# Side-chain recognition between a minibinder and a YgiT-type zinc finger domain protein

The target was a YgiT-type zinc finger domain protein from Bacillales.

Target sequence: MRKWCSCGSEMKIRLSTVIYSGRVEIDNVPIYSCPACNRNEVFPEVKPDLTGLIVKLGEKPPRQSFSFSEWSEWADLLLQAGMGGKEPDAREVERLVEERVNALLDQHLLAQSLGDVGWQEELRSRLSQITRRTPNT

Starting binder sequence: SERRAIRRFYRIIARLYKRASPAQREALKRYVSLVMEAFASGELDPEGISEEELEEGFREGLEVAEARAQ

This is the structural model for those sequences.
């Protein structure tokens, strides 16, 4: 999870608000933020989910506000990690991802043993979001 | 150990699932997600929570869900 800005500083992991079409406030979007030059970059790992959400909203959505954590396992993980009032660094984020993946795999085994196909599909989707690799970082 | 405690938690959930109606099973899935998030954040200690506390938390969650459906 460590990422360096082109200026050489290590970027911080944060949650930010994205405004779409001047009408929609999407809270809790994971970003990398450079403390030295203030450049921001949306997590490459969440771009597919954010793009999908924007497509669903359409070109002229009604004015609204909601949390990206409802659509993104990453956003949910980082939101929960920040509830103690401290922003996690890259090492803590890596630890929390491993814990989340293990928890999801355990739940998937449980869902499989119970024959709950819908729950298995939900868990696979959540795992895909948090384990997806994006080479353009 | 924490791993043993989490396995015990899942065994309790399986028992509740088998007794639950279809609607209660959907609520149970939400409850499992909330508890696992609380374990990860440190809000709940997997080794420190009893079967009775887990069942009571689930029952309370069902009451909240039923109230919101009205």
């Amino acid at each position: 999870m460590r990422k360096w800005c082109s200026c050489g500083s290590e970027m911080k992991i944060r949650l930010s608000t994205v405004i779409y079409s001047g009408r929609v406030e999407i809270d809790n979007v994971p970003i990398y933020s450079c403390p030295a030059c203030n450049r921001n970059e949306v997590f490459p790992e969440v771009k597919p989910d954010l793009t999908g959400l924007i497509v669903k909203l359409g070109e002229k959505p009604p004015r609204q506000s909601f949390s990206f954590s409802e659509w993104s396992e990453w956003a949910d993980l980082l939101l929960q990690a920040g509830m103690g009032g401290k922003e996690p660094d890259a090492r803590e984020v890596e630890r929390l991802v491993e814990e989340r993946v293990n928890a999801l795999l355990d739940q998937h085994l449980l869902a499989q043993s119970l024959g709950d196909v819908g729950w298995q599909e939900e868990l696979r989707s959540r795992l895909s979001q948090i384990t997806r690799r994006t080479p353009n970082t | 150990s924490e791993r043993r405690a989490i396995r015990r938690f899942y065994r309790i959930i399986a028992r509740l699932y088998k007794r639950a109606s279809p609607a209660q099973r959907e609520a149970l899935k939400r409850y499992v997600s909330l508890v696992m998030e609380a374990f990860a954040s440190g809000e709940l200690d997997p080794e420190g929570i009893s079967e009775e506390e887990l069942e009571e938390g689930f029952r309370e969650g069902l009451e909240v869900a039923e109230a919101r459906a009205q």

All structures and binding effects described here came from computation rather than measurement.

## 1. p.Tyr10Asn

Tyr10, in the binder's first helix, lay against target Asp106, Gln107 and Leu110. In the p.Tyr10Asn variant, the predicted interaction with the target was strengthened, and this candidate became the parent sequence, the basis for further mutation.

Asn10 retained only Leu110. Binder Val32 shifted from target Gln107 to Trp119, binder Met36 from Ala103 to Asp106, and binder Ala40 reached Glu99. Removing the bulky ring may have let the second helix settle differently.

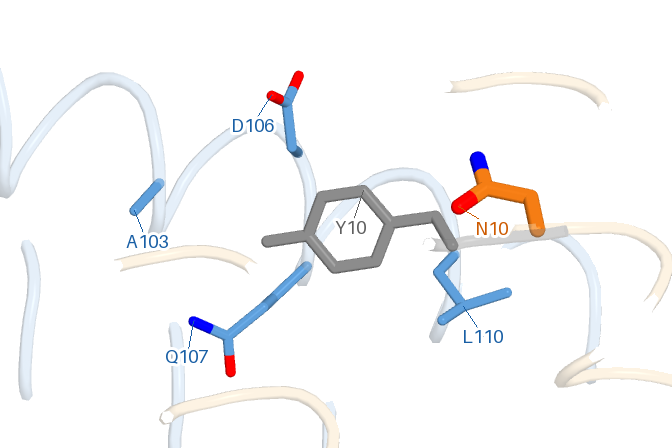
The p.Tyr10Asn site with target Ala103, Asp106, Gln107 and Leu110, showing the old side chain in gray, the new in orange and target residues in blue. Here and below, any dashes link polar atoms that lie close in one sampled model; only those that persist from model to model count as bonds in the text.

## 2. p.Tyr17Met

Tyr17, further along the first helix, touched target Leu114 and Asp116 and hydrogen-bonded to the latter. Following p.Tyr17Met, predicted affinity fell sharply, and the parent sequence was kept.

Met17 met Leu114 and Trp119 but not Asp116, and binder Val32 lost Trp119. New contacts from binder Ile6, Lys18 and Met36 evidently did not compensate. A flexible chain was probably a poor substitute for a broad ring reaching Asp116.

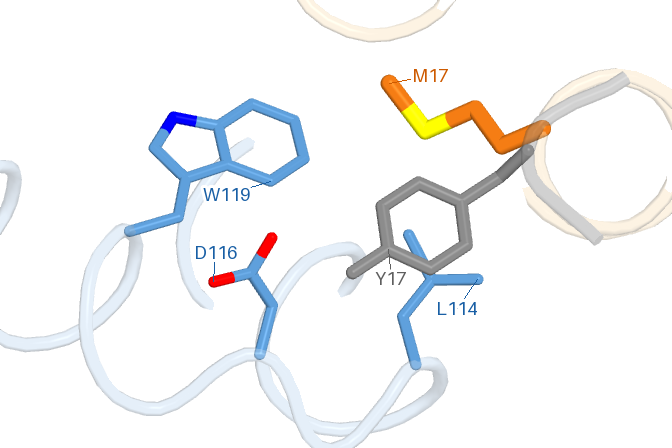
The p.Tyr17Met site with target Leu114, Asp116 and Trp119.

## 3. p.Glu2Ala

Glu2, at the start of the binder's first helix, had no persistent target contact. After p.Glu2Ala, the modelled interface was plausibly as stable as before, and the mutation was not retained. Ala2 also made no lasting contact, suggesting that the charge here mattered little.

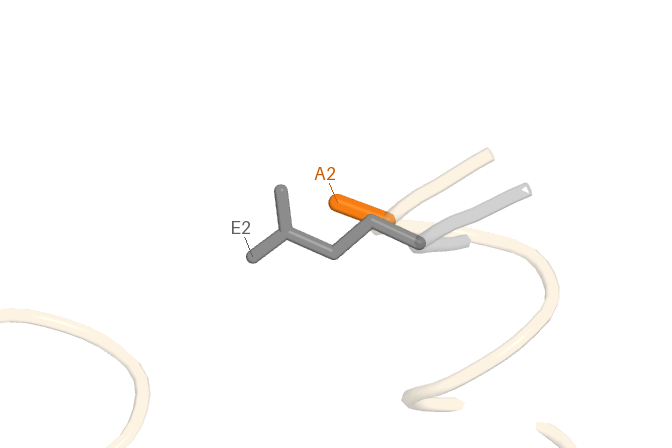
The p.Glu2Ala site, with no target residue near enough to draw.

## 4. p.Tyr17Thr

This mutation replaced binder Tyr17, the partner of target Leu114 and Asp116, with threonine. The variant was predicted to be a much weaker binder than the parent sequence and was discarded.

No reliable binding arrangement emerged. Despite its hydroxyl, threonine was probably too short to span the gap, and its β-branching suits helices poorly.

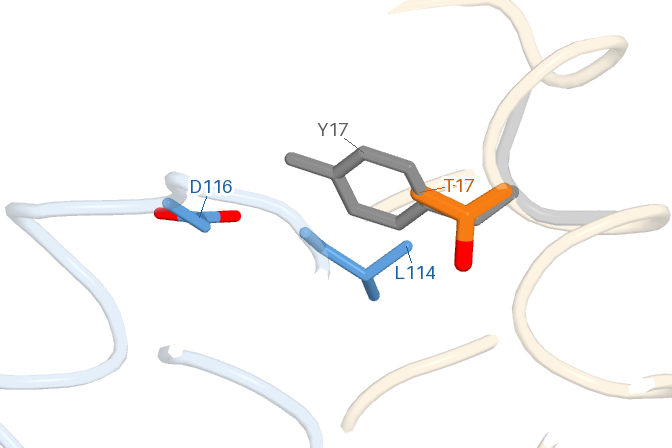
The p.Tyr17Thr variant overlaid on the earlier design's pose, with target Leu114 and Asp116.

## 5. p.Glu2Tyr

Binder Glu2, which lacked a regular target partner, was changed to tyrosine. Compared with the parent sequence, the candidate showed a gain in predicted affinity and took its place.

Tyr2 only grazed target Asp106. Since alanine had made no difference, the ring seemed more relevant than the lost charge, although so faint a contact did not fully explain the gain.

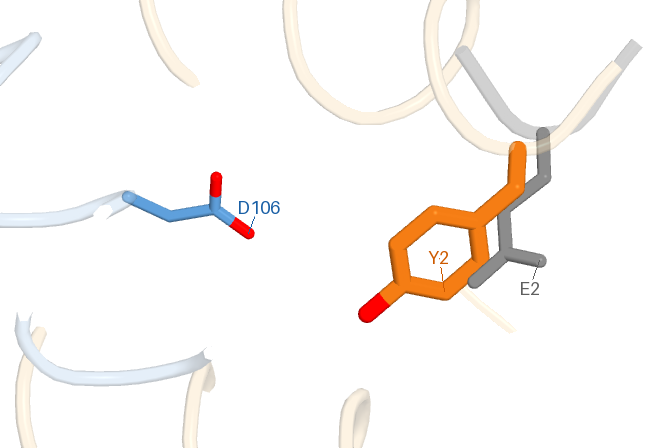
The p.Glu2Tyr site with target Asp106.

## 6. p.Tyr17Trp

Here tryptophan replaced binder Tyr17, with its packing on target Leu114 and hydrogen bond to Asp116. According to the model, p.Tyr17Trp probably left recognition intact, and tyrosine stayed.

Trp17 covered Leu114, Asp116 and Trp119 without the hydrogen bond, while binder Glu37 drew away from target Glu73 and Arg100. A large aromatic surface thus appeared more important than the hydroxyl itself.

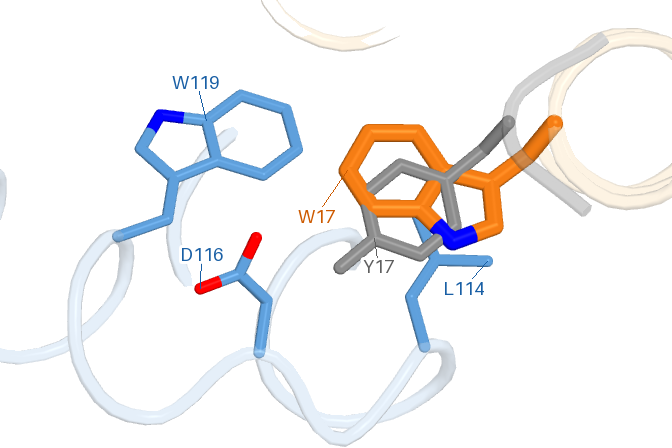
The p.Tyr17Trp site with target Leu114, Asp116 and Trp119.

## 7. p.Met36Ile

Met36, in the binder's second helix, rested on target Asp106 and Gln107. In the p.Met36Ile variant, the computed interaction was weakened, so methionine was kept.

Ile36 preserved those contacts and added Ala103, but a salt bridge that the parent sequence formed between binder Arg3 and target Asp106 disappeared. The stiffer, branched side chain may have disturbed that pairing.

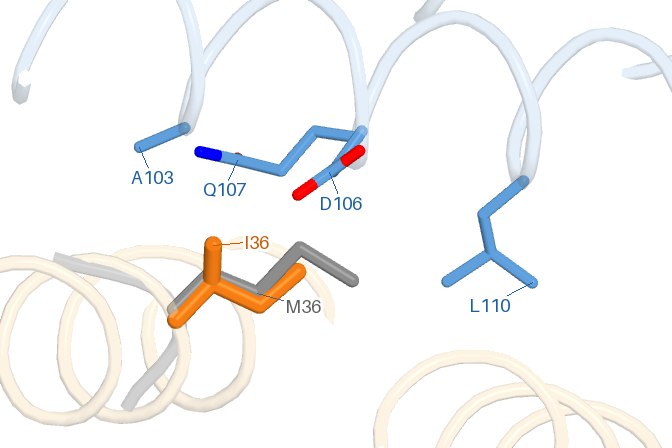
The p.Met36Ile site with target Ala103, Asp106, Gln107 and Leu110.

## 8. p.Tyr17Glu

Glutamate was placed where binder Tyr17 met target Leu114 and Asp116. Relative to the parent sequence, predicted affinity decreased steeply, and the candidate was set aside.

The complex could not be modelled with confidence. Like methionine and threonine, glutamate lacked a ring, and its charge would probably have repelled Asp116 as well.

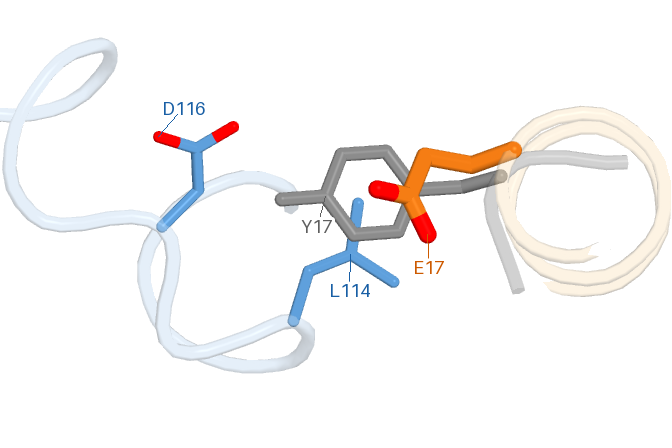
The p.Tyr17Glu site with target Leu114 and Asp116.

## 9. p.Arg3Tyr

Arg3, early in the binder's first helix, formed a salt bridge with target Asp106. After p.Arg3Tyr, the modelled interface was plausibly less stable, and arginine remained. Tyr3 found no lasting partner, which suggested that a long, positive side chain was needed to engage the aspartate.

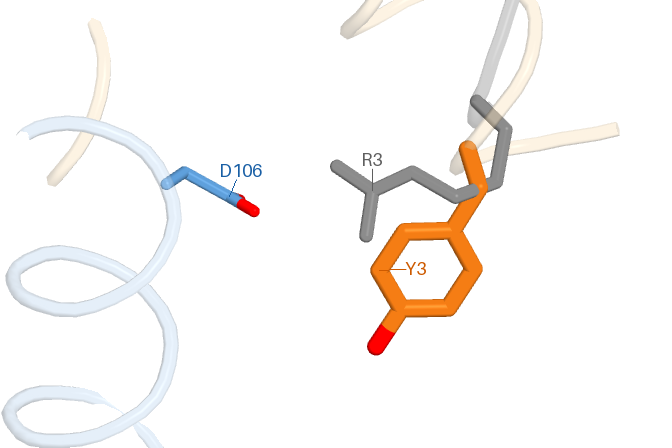
The p.Arg3Tyr site with target Asp106.

## 10. p.Lys29Tyr

Lys29, in the binder's second helix, formed a salt bridge with target Asp116 and lay against Trp119. The p.Lys29Tyr variant was expected to bind far more weakly than the parent sequence and was dropped.

Its placement on the target was uncertain. A neutral ring presumably could not replace lysine's pairing of a slender hydrocarbon chain with a charged tip.

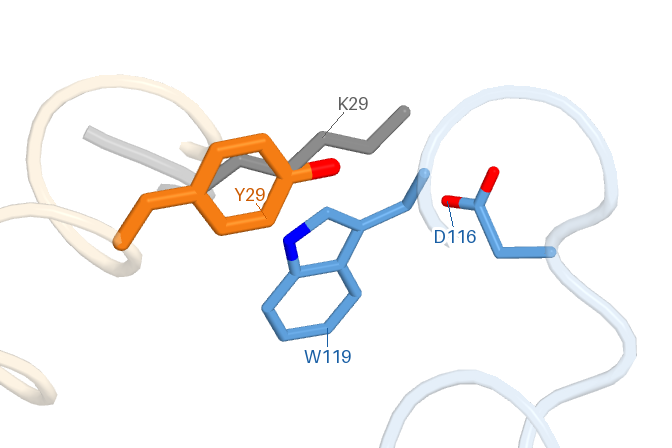
The p.Lys29Tyr site with target Asp116 and Trp119.

## 11. p.Lys29Glu

This mutation reversed the charge of binder Lys29, the partner of target Asp116 and Trp119. The candidate showed a large loss of predicted affinity, leaving the parent sequence in place.

The binder adopted another orientation, with Glu29 hydrogen-bonded to target Ser113 and touching Leu114. Both substitutions at position 29 pointed to the positive charge beside Asp116 as an anchor.

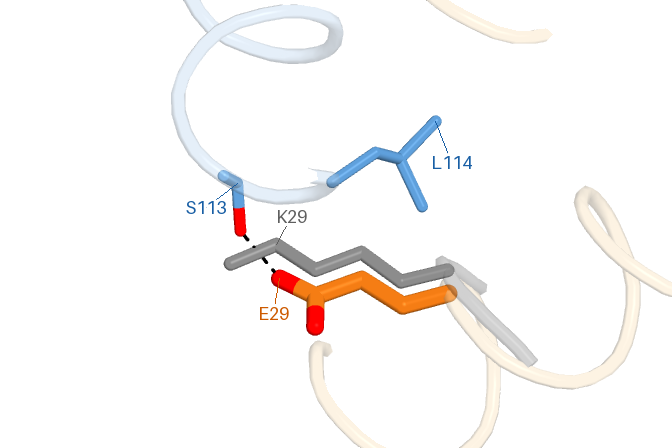
The p.Lys29Glu site with target Ser113 and Leu114, the old binder overlaid on the new pose.

## 12. p.Ala14Leu

Ala14, in the binder's first helix, just brushed target Leu114. In the model, p.Ala14Leu probably impaired recognition severely, and it was not adopted.

Leu14 packed against Leu114, so the contacts alone did not account for the loss. The larger side chain may have crowded a closely fitting site.

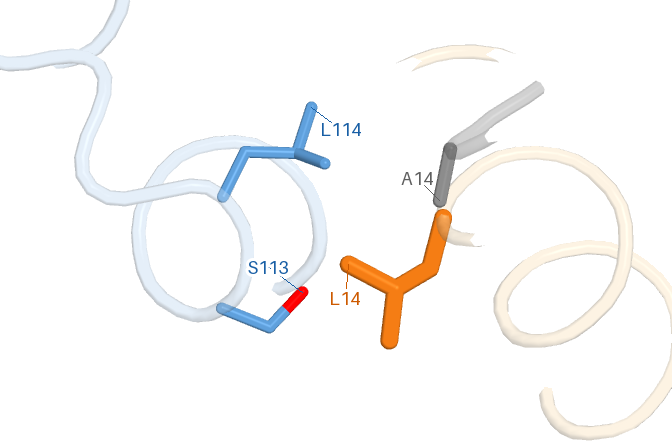
The p.Ala14Leu site with target Ser113 and Leu114.

## 13. p.Asn10Leu

Binder Asn10 rested on target Leu110. In the p.Asn10Leu variant, the predicted interaction was preserved, and asparagine stayed.

Leu10 touched Asp106 instead. Binder Tyr17 replaced Val32 against target Trp119, binder Lys18 reached Leu114, and binder Met36 exchanged Asp106 for Ala103. As asparagine and leucine are similar in size, modest bulk seemed to matter more than polarity.

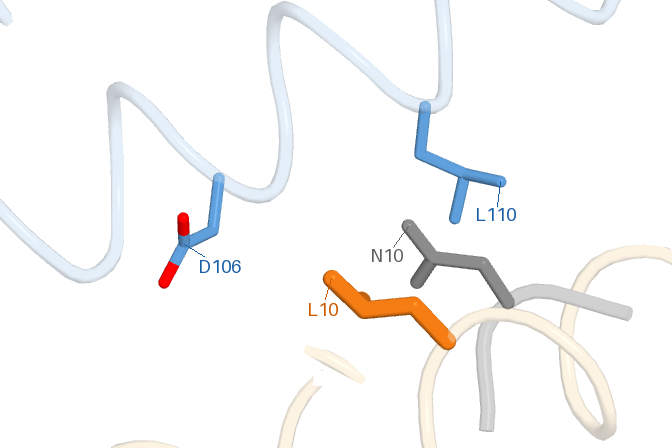
The p.Asn10Leu site with target Asp106 and Leu110.

## 14. p.Ser33His

Ser33, in the binder's second helix, lightly touched target Gln107 and Arg126. Following p.Ser33His, computed affinity decreased, and the parent sequence was retained.

His33 lay against Arg126 and hydrogen-bonded to it and to target Asp76, while binder Glu37 moved away from target Glu73. These apparently favorable changes left the decline unexplained, though burying a larger polar group may have been costly.

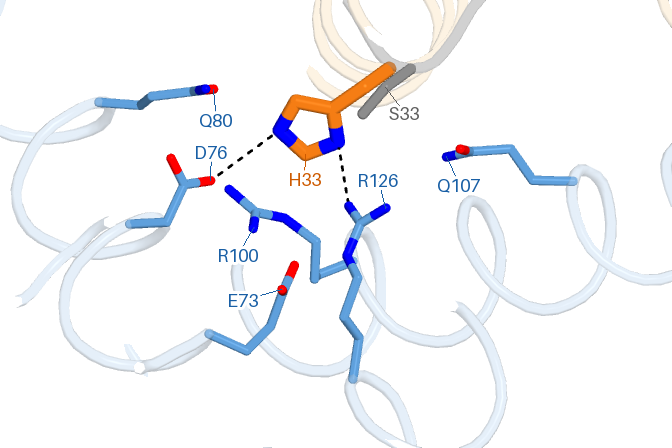
The p.Ser33His site with target Glu73, Asp76, Gln80, Arg100, Gln107 and Arg126.

## 15. p.Glu37Gln

Glu37, in the binder's second helix, packed against target Arg100 and formed salt bridges with Arg100 and Arg126, but also sat near Glu73 and Asp76. After p.Glu37Gln, the modelled interface was plausibly more stable, and this candidate became the parent sequence.

Gln37 kept only the packing on Arg100. In this patch of mixed charge, relief from repulsion apparently outweighed the lost salt bridges.

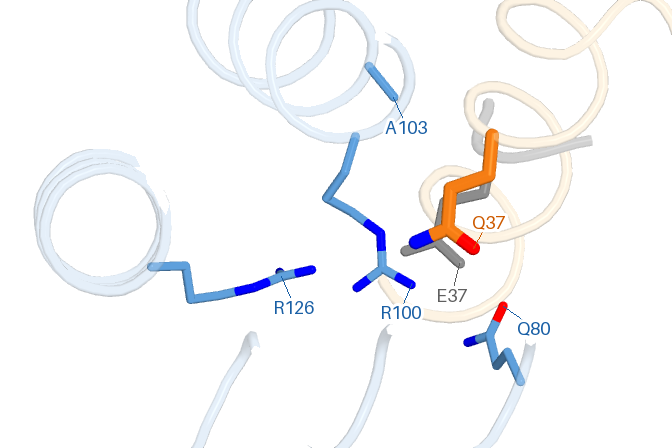
The p.Glu37Gln site with target Gln80, Arg100, Ala103 and Arg126.

## 16. p.Glu55Arg

Glu55, in the binder's third helix, had no sustained target contact. The p.Glu55Arg variant was no different from the parent sequence in predicted binding and was not kept. Arg55 also stayed clear, probably too distant for the charge reversal to matter.

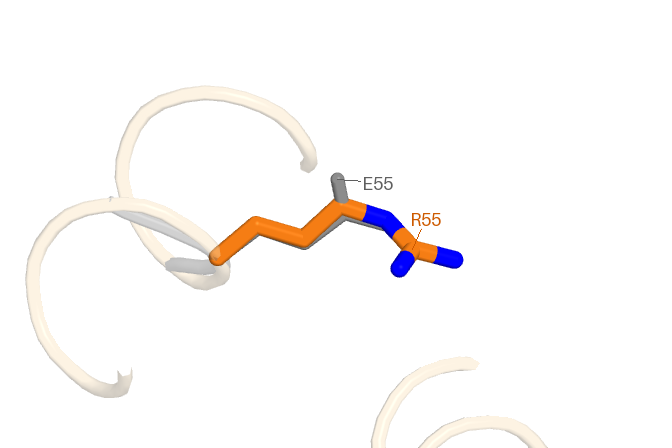
The p.Glu55Arg site, with no target residue close enough to show.

## 17. p.Gly61Ser

Gly61, also in the binder's third helix, did not engage the target. The candidate carrying p.Gly61Ser showed essentially no change in predicted affinity, so glycine remained. Ser61 found no partner either, consistent with a site outside the interface.

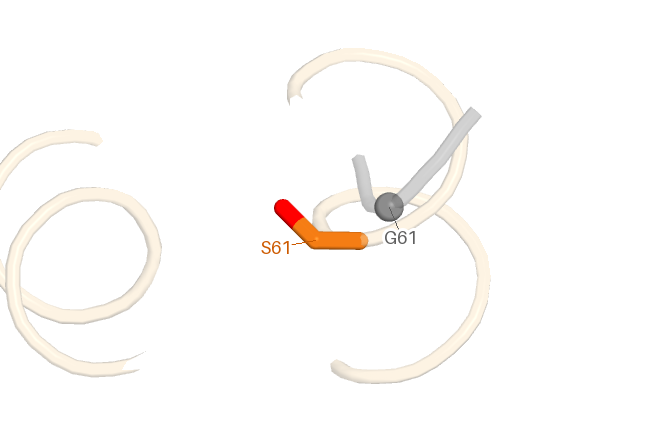
The p.Gly61Ser site, with no target residue within drawing range.

## 18. p.Gly48Lys

Gly48 lay in a binder loop without stable target contacts. By the model's estimate, p.Gly48Lys probably left recognition intact, and the parent sequence stood. Lys48 likewise stayed off the target, which likely explained the tolerance.

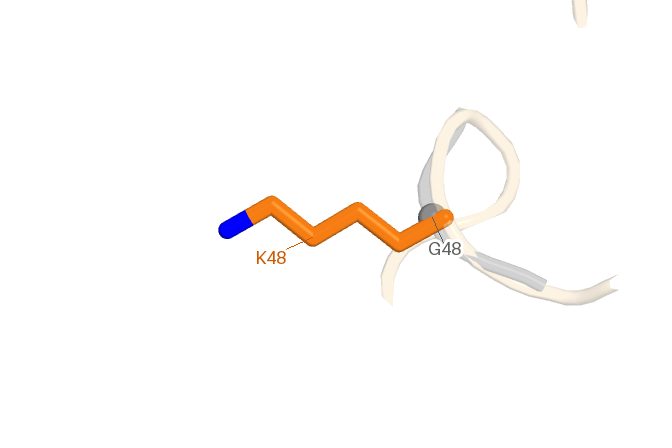
The p.Gly48Lys site, with no target residue nearby to display.

## What the predictions favored

The best design combined p.Glu2Tyr, p.Tyr10Asn and p.Glu37Gln. It had a confidently modelled interface and was predicted to bind far better than the starting sequence.

Final binder sequence: SYRRAIRRFNRIIARLYKRASPAQREALKRYVSLVMQAFASGELDPEGISEEELEEGFREGLEVAEARAQ

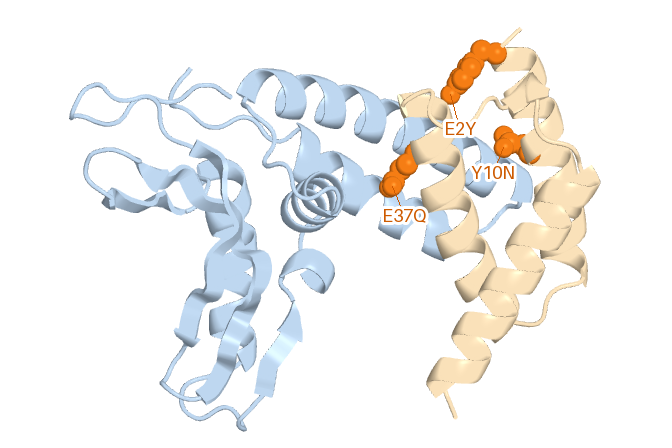
The final complex, with the target in pale blue, the binder in pale orange and side chains differing from the start as orange spheres.

The binder's first two helices carried the interface. Around target Leu114, Asp116 and Trp119, the predictions favored a large aromatic residue at binder position 17 and positively charged lysine at 29, with Val32 alongside. Target Asp106 was best served by binder Arg3 and flexible Met36. Target Leu110 was covered by binder Ile13 and a medium-sized residue at 10. Neutral binder Gln37 suited the mixed charges around target Arg100, and binder Ala40 rested on Glu99. Tyrosine was preferred at binder position 2, for less clear reasons.

The predictions disfavored losing the ring at binder position 17 or the positive charge at 3 or 29, placing an acid at 37, introducing β-branched isoleucine at 36, and enlarging Ala14 or Ser33. Additional contacts alone did not ensure better predicted binding, and the mutations tried in the loop and third helix made little difference.